# Substitutions in a nanobody against a response regulator receiver domain

The target was a response regulator receiver domain-containing protein from Desulfocapsaceae.

Target sequence: MKKLLYIEDNEAIRDLVRLILARRNDIEMFEAETGSEGIHLAFTIAPDIILVDITLPDMTGNEVLKQLREQVKTATIPAIAISGNGIDDTRHSSPGFDAYLEKPVNITSIYTTIDSLLS

Starting nanobody, numbered sequentially along the chain: EVQLVESGGGLVQPGGSLRLSCAASGGTSSYENSGWFRQAPGKEREFVAAIRLDRGNTAYADSVKGRFTISADNSKNTAYLQMNSLKPEDTAVYYCAKENEYGFDDWGQGTLVTVSS

Here is the predicted structure of the unmutated complex.
């Protein structure tokens, strides 16, 4: 069983991703509504992968990644950036993530990306 | 208690290579994480690389991807940082860190790497 943390403040978008991932019986999903909550949960539950929305109410997703990499416990967790902006724009403005996905999240893309980073 | 000892720092020309070692004693966790950080004069400490020892997952700062490689030898409780194609911007004190049994990082005292012609 793999643990996945999704950091996203929009309830409807979290609900959509939860529905998409509900078909995966190999993944247990955890959620956070702010960057600060997400960083705390990443440390306490030690997820196998993190999906990070770039735009959060308290900080950017890039700041989330920076703080995760300040401790070795959370630094190795694969992190996917999710943004309403194009992938190339997000990679340029928020470098360092292991993968980049564009909203709205495509089922095939999210599964393929998760499987690639967890392999 | 875990004691961390870094070695392998020194003076090297641009384009050169160094291999840093971080020896740890007293570590017992199969879920151990080890990492390297660096701090240049007048700058904040920054992440360089990390490895999860039980699965081999690695992470690298964008500035070192493709040039640095982190690895580990679990039989020796030692993590390594192979640094290739070194640049003057890589000049810093390099610190080893390791997750202790309580989930927090223990830190070494650091080893100086100087990249200068």

All structures and binding effects described here were computed rather than measured, and may be mistaken.

## The CDR contacts around target Val72 and Thr76

The first mutant combined N33F in CDR1 with E99F in CDR3. Binder Asn33 had rested against target Val72 and Lys73 and hydrogen-bonded to Thr76, while binder Glu99 lay against that same lysine. The prediction for the pair was a steep fall in binding. The mutant could not be placed reliably on the target, so its contacts were unknown. Two aromatic rings may have been too bulky or too nonpolar here, but neither could be blamed individually.

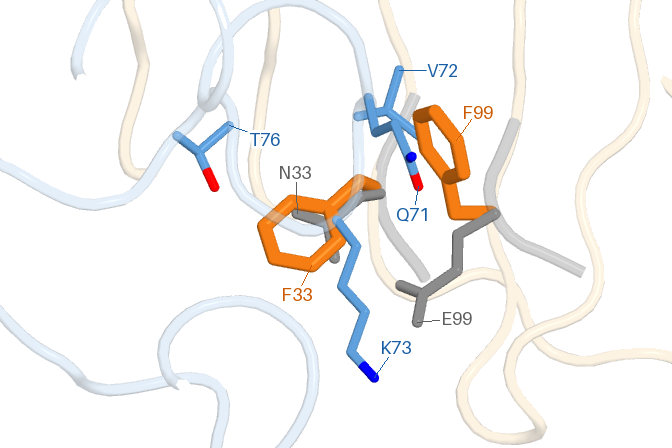
N33F and E99F, laid onto the earlier pose near target Gln71, Val72, Lys73 and Thr76, with old side chains gray, new ones orange and target residues blue. Here and below, any dashes link polar atoms that lie close in one sampled model; a bond that most other predictions lack is treated as absent in the text.

Again from the starting design, N33H was paired with N57R in CDR2, where Asn57 had only grazed target Thr76 and Pro78. With both substitutions, binding was expected to stay level. Binder His33 kept only the Val72 contact, and binder Asp105 lost target Gln71, but Arg57 lay against Pro78 and hydrogen-bonded to the backbone of target Leu117. Gains and losses may have balanced, and neither substitution was kept.

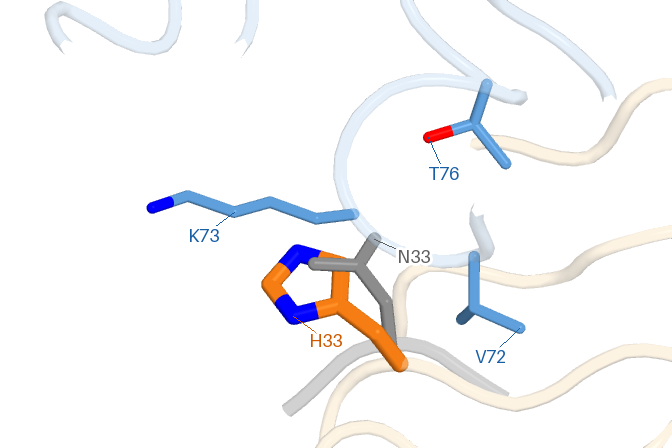
N33H beside target Val72, Lys73 and Thr76.

I51F enlarged a CDR2 residue that made only glancing contact with target Thr76. This mutant was predicted to bind better and became the working design. Phe51 still hardly reached Thr76, while binder Asn33 lost its hydrogen bond to that residue and framework Phe37 lost target Val72. The contacts did not explain the gain.

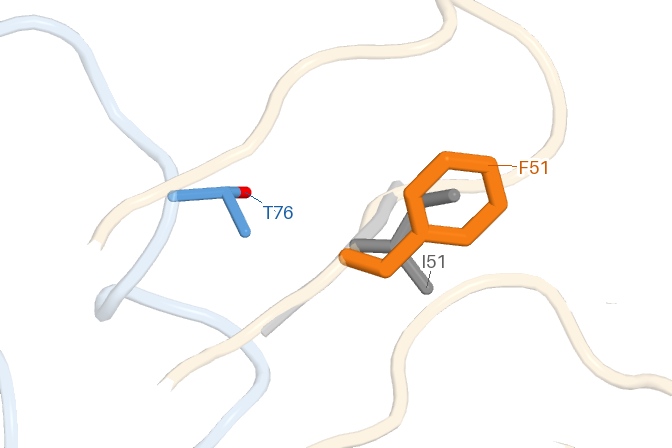
I51F near target Thr76.

Next door, R52L replaced an arginine that had leaned on target Thr76. The substitution strongly disfavored predicted binding. The nanobody shifted, and Leu52 met target Val72 instead. Binder Phe47 traded target Arg69 for Thr76, and binder Asn33 and Glu99 both lost their packing against target Lys73. New contacts from binder Phe37 and Glu99 to Val72 evidently did not compensate. A purely hydrophobic side chain probably suited the polar threonine poorly.

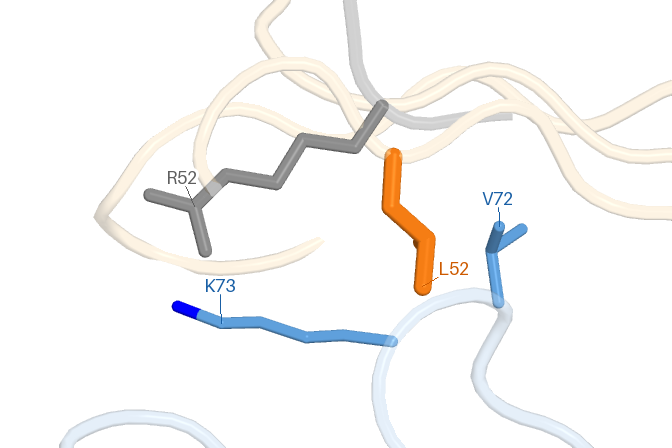
R52L near target Val72 and Lys73, with the old binder laid onto the new pose.

N57R was then made alone, lengthening the side chain that skimmed target Thr76 and Pro78. Computed binding came out flat. Arg57 again reached Pro78 and the Leu117 backbone, binder Ala59 settled against Thr76, and binder Asp62 hydrogen-bonded to the backbone of target Gly96. However, binder Asn33 lost target Val72 and Lys73, suggesting that one patch had tightened at another's expense.

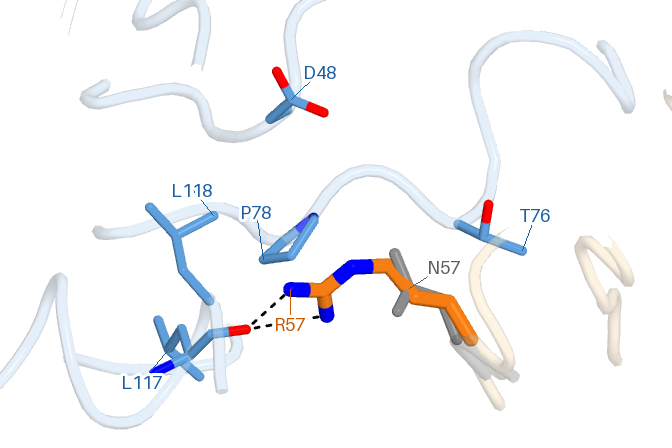
N57R among target Asp48, Thr76, Pro78, Leu117 and Leu118.

The next mutant joined N57R to N33V, removing the amide that sat against target Val72 and Lys73. Binding was expected to drop far below that of the working design. Arg57 contacted target Thr76 and Pro78, hydrogen-bonded to the Thr76 backbone and formed a salt bridge with target Asp98. Yet Val33 touched only Val72, and binder Phe104 lost target Phe43. Since N57R alone had been neutral, the valine was the likely liability.

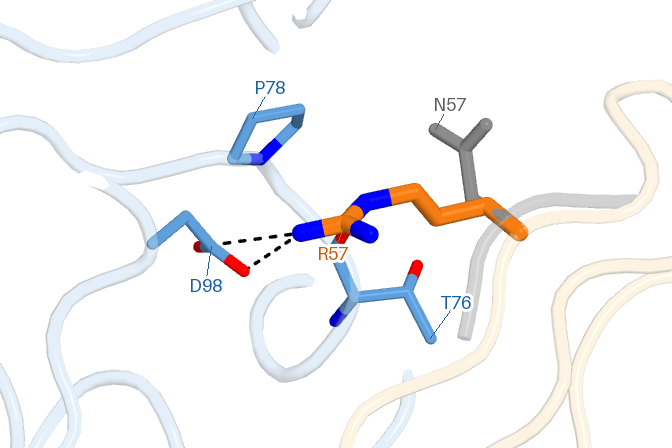
N57R with target Thr76, Pro78 and Asp98.

In CDR3, D105V replaced an aspartate that lay against target Gln71 and Val72 and hydrogen-bonded to the Val72 backbone. The mutant was modelled as a much weaker binder and was dropped. Val105 retained only the packing against Val72, and neighboring Phe104 lost target Phe43. A valine side chain cannot form hydrogen bonds, so the substitution probably removed an anchor for the loop.

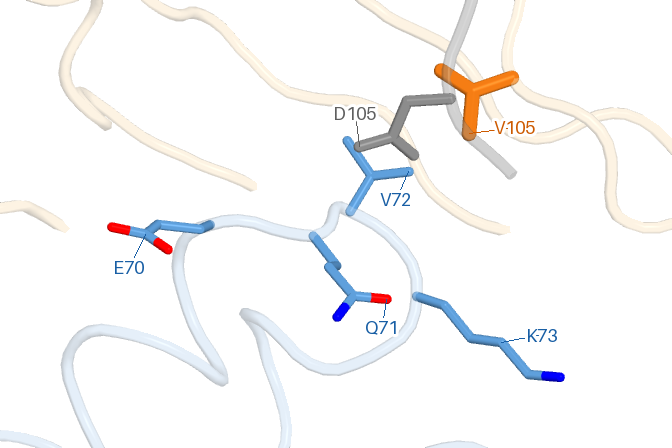
D105V beside target Glu70, Gln71, Val72 and Lys73.

S34L enlarged a CDR1 serine at the fringe of target Val72. It heavily disfavored binding in the prediction. Leu34 made no closer contact, and binder Phe37 even regained Val72, so the interface offered no clear explanation. The larger side chain may have disturbed the nanobody's own packing.

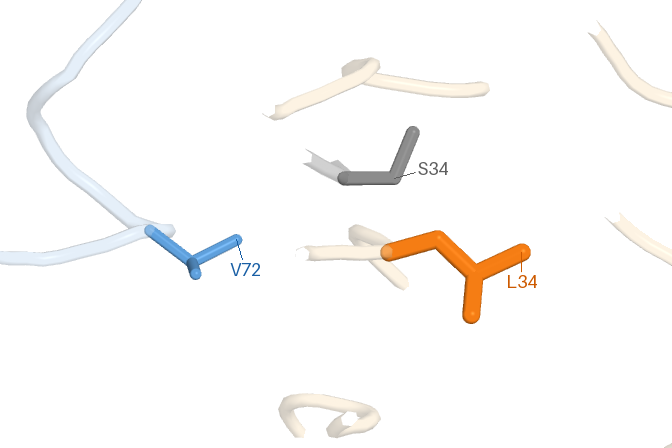
S34L near target Val72.

## CDR2 and its CDR1 neighbor along the Thr76 loop

A59Q extended a CDR2 alanine that lay just within reach of target Arg69, Ala75 and Thr76. The forecast was for essentially unchanged binding, and the alanine stayed. Gln59 rested against Arg69 and Thr76 and hydrogen-bonded to target Asp98. The cost of ordering and desolvating a flexible polar side chain may have cancelled these additions.

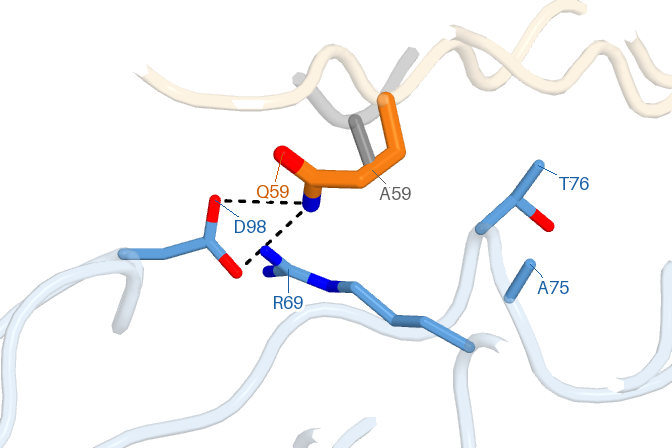
A59Q among target Arg69, Ala75, Thr76 and Asp98.

R52N was then combined with N57R. Binder Arg52 had lain against target Thr76, while Asn57 only brushed Thr76 and Pro78. Binding was expected to increase, and both substitutions joined Phe51 in the working design. Asn52 preserved the Thr76 contact, and Arg57 hydrogen-bonded to that residue's backbone while lying against Pro78. Binder Ala59 also met Thr76, and binder Asp62 bonded to the backbone of target Gly96.

Because N57R alone had been neutral, R52N appeared to make the difference, at least alongside Arg57. A shorter, still polar residue may have eased crowding and charge repulsion between the two positions.

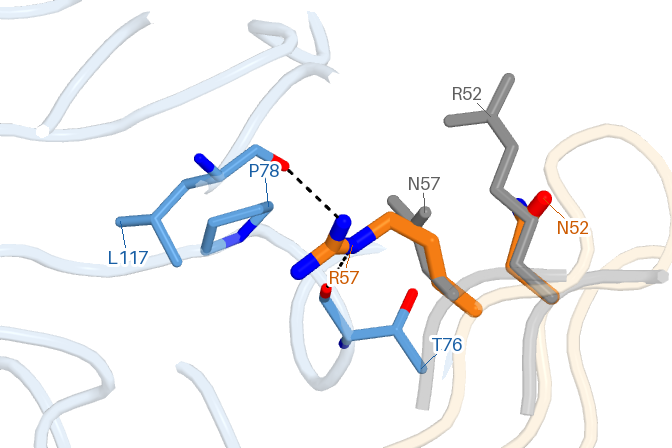
N57R and R52N near target Thr76, Pro78 and Leu117.

F51I restored the original isoleucine in place of a phenylalanine that scarcely met target Thr76. The reversion brought neither predicted gain nor loss, and Phe51 was retained. Ile51 was equally remote from the target, although binder Glu44 lost its salt bridge to target Lys66 and binder Asp62 its bond to target Gly96. The earlier benefit of phenylalanine apparently depended on the surrounding sequence.

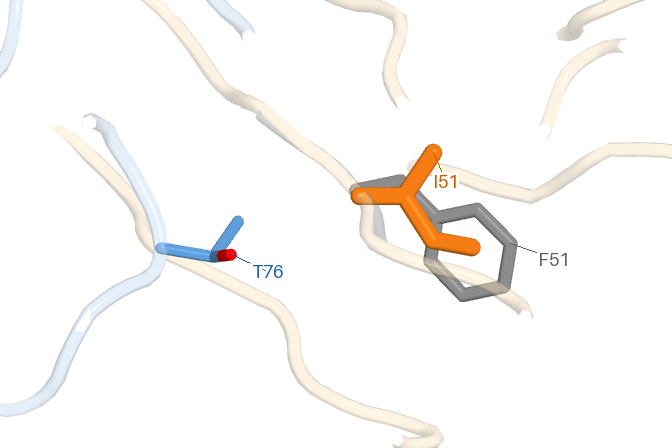
F51I near target Thr76.

N33V was next made alone, at the asparagine that still touched target Val72 and Lys73. It disfavored predicted binding. Val33 kept only Val72, binder Arg57 lost its bond to the target Thr76 backbone, and binder Asp105 lost target Gln71. New hydrogen bonds from binder Arg55 to the backbone of target Ala46 and Pro47 were apparently insufficient. Histidine had also given up Lys73 without an overall penalty, so the likelier fault was valine's branched shape or lack of polarity.

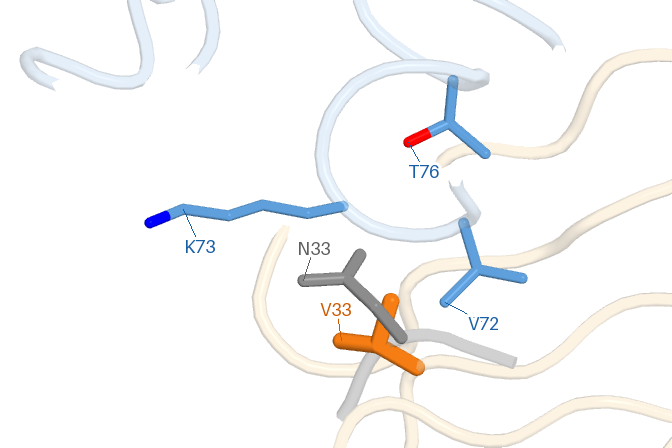
N33V beside target Val72, Lys73 and Thr76.

The same N33V substitution was then paired with T58I, at a CDR2 threonine in marginal contact with target Thr76. The computed verdict was weaker binding. Val33 again held target Val72 but not Lys73, Ile58 made no lasting contact, and binder Arg57 lost its backbone hydrogen bond. The result resembled that of N33V alone, so the valine could have accounted for it.

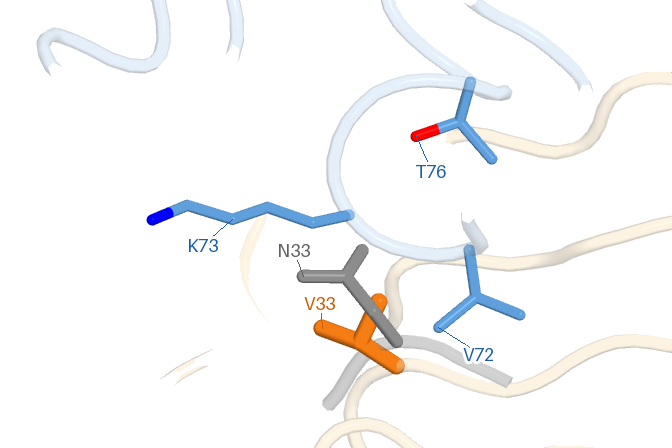
N33V, in the mutant also carrying T58I, near target Val72, Lys73 and Thr76.

T58I by itself removed the hydroxyl from that peripheral threonine. Binding was expected to remain level with the working design, which was left unchanged. Ile58 only grazed target Thr76, and binder Asn52 lost its contact there. The position seemed to contribute little, supporting valine as the cause of the preceding loss.

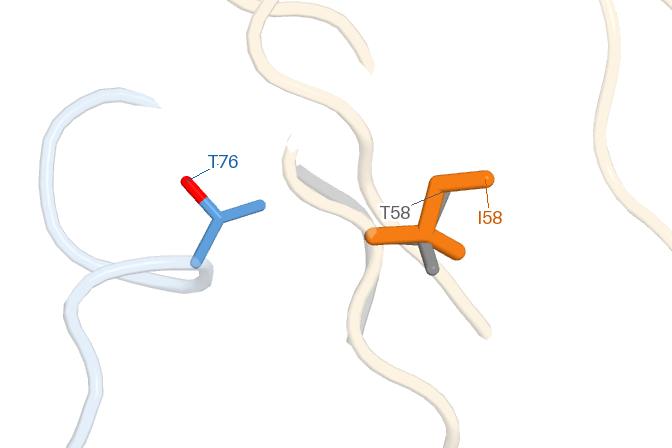
T58I near target Thr76.

## CDR3 at target Phe43, and the adjoining loops

N33Y was combined with F104W, replacing the asparagine against target Val72 and Lys73 and the CDR3 phenylalanine against target Phe43. The mutant was predicted to bind far more weakly and was set aside. Tyr33 kept both contacts, but Trp104 found no stable partner, and binder Asp105 lost target Gln71. Binder Arg57 lost its bond to target Thr76 and approached the like-charged target Lys2. Added bulk may have unsettled the interface, though either ring could have been responsible.

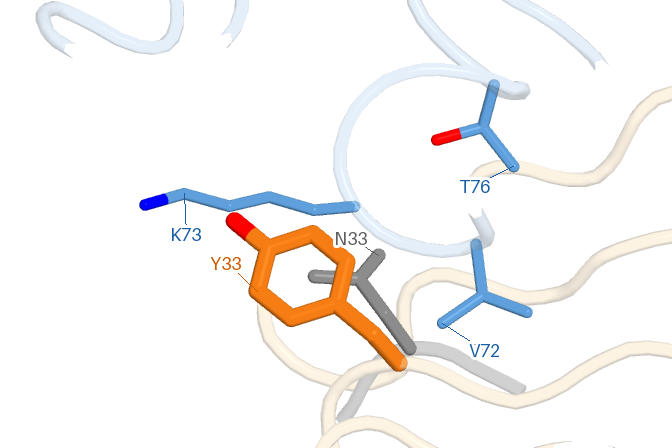
N33Y beside target Val72, Lys73 and Thr76.

N52S shortened the residue lying against target Thr76, while G103V added a side chain to a CDR3 glycine that skirted target Phe43 and Lys73. Together they strongly disfavored modelled binding. Ser52 still met Thr76, and Val103 only brushed target Phe43 and Gln71. Binder Arg55 exchanged its salt bridge with target Asp48 for contacts with target Lys73, Thr76 and Ile77, and binder Asp105 lost Gln71. The lost salt bridge or a stiffer CDR3 might have mattered, but the two substitutions were not separated.

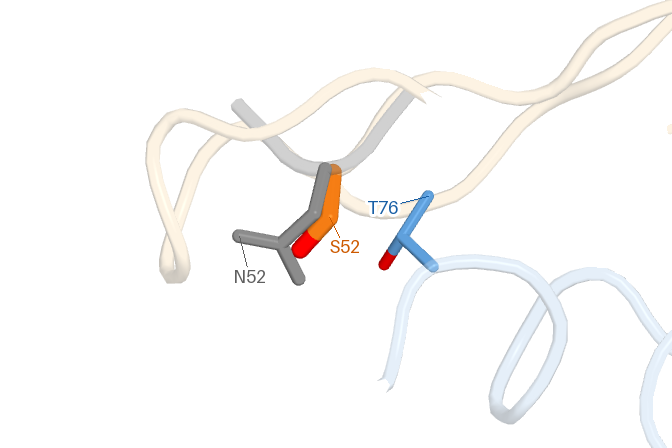
N52S beside target Thr76.

Y31M changed a CDR1 tyrosine that had no persistent contact with the target. The prediction was for no real change in binding, and the tyrosine stayed. Met31 also remained clear of the target. Binder Asn33 lost target Val72 and Lys73, and binder Asp105 lost target Gln71, suggesting that these packing contacts could loosen at little cost.

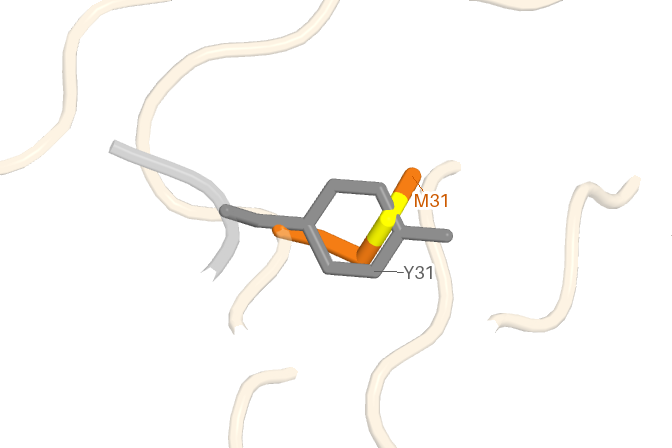
Y31M, with no target residue close enough to be drawn.

Within CDR3, Y102F altered a residue with no regular target contact, and F104L removed the ring resting on target Phe43. Binding was expected to hold steady, so neither was adopted. Phe102 stayed away from the target, and Leu104 only lightly touched target Phe43 and Gln71. Close aromatic packing thus seemed dispensable, at least in this pairing.

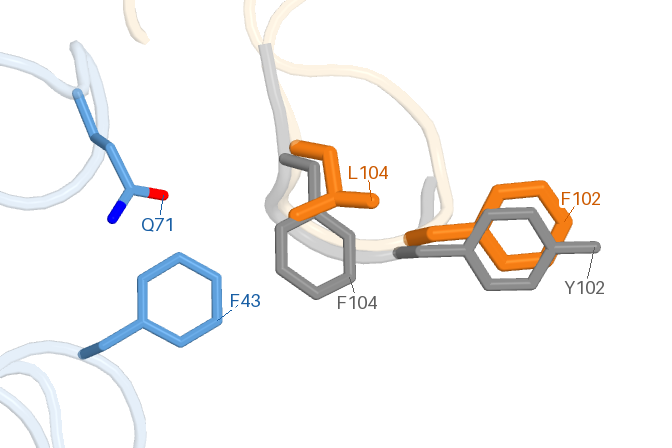
F104L and Y102F near target Phe43 and Gln71.

Y102N and G103S replaced that same noncontacting tyrosine and the glycine at the edge of target Phe43 and Lys73. This mutant was computed to bind less well and was discarded. Asn102 made no lasting contact, Ser103 only skimmed Phe43, and binder Phe104 came away from it. Since leucine had been tolerated at position 104, that loss alone was an unlikely explanation. Removing glycine may have reshaped the loop, although Y102N could also have contributed.

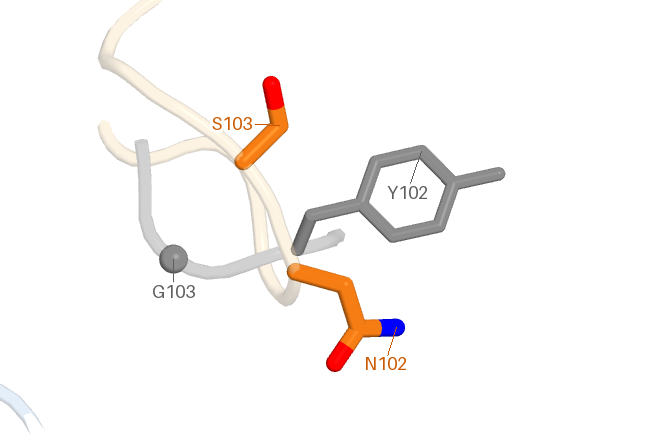
G103S and Y102N, with the old binder laid onto the new pose and no target residue close enough to be drawn.

## The interface as a whole

The best design carried I51F, R52N and N57R. It was predicted to bind better than the starting nanobody, and its interface was modelled with confidence.

Final sequence: EVQLVESGGGLVQPGGSLRLSCAASGGTSSYENSGWFRQAPGKEREFVAAFNLDRGRTAYADSVKGRFTISADNSKNTAYLQMNSLKPEDTAVYYCAKENEYGFDDWGQGTLVTVSS

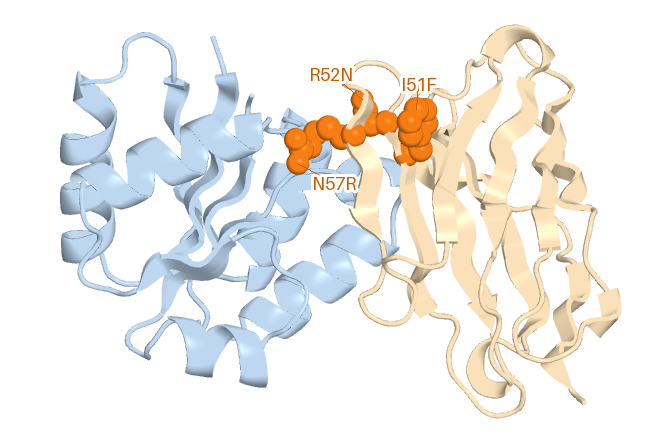
The final complex, with the target pale blue, the binder pale orange and the side chains that differ from the start shown as orange spheres.

The predictions favored polar side chains along the target stretch from Gln71 to Pro78. Binder position 105 was best served by aspartate, which hydrogen-bonded to the target Val72 backbone. Position 33 suited a modestly sized polar residue, with asparagine retained and histidine tolerated alongside Arg57. Around target Thr76, the favored pairing was binder Asn52 with Arg57, whose long side chain could reach the backbone and lie against target Pro78. Binder Phe51 helped in one background only.

Around this center, the favored design kept salt bridges from binder Arg55 to target Asp48 and from binder Glu44 to target Lys66. Binder Phe37 lay against target Glu70, binder Phe47 against target Arg69 and Ala75, and binder Glu99 against target Lys73, though none of these binder residues was varied alone. Facing target Phe43, phenylalanine or leucine served at binder position 104, while positions 31, 58 and 59 accepted the changes tried without benefit.

The predictions argued against valine at binder positions 33 and 105 and leucine at 34 and 52. Mutants with phenylalanine or tyrosine at 33, tryptophan at 104 or a replacement for Gly103 also fared poorly, although each carried a second substitution. Overall, the modelled interface favored well-placed polar groups and a preserved glycine in CDR3 over added hydrophobic bulk at the contact surface.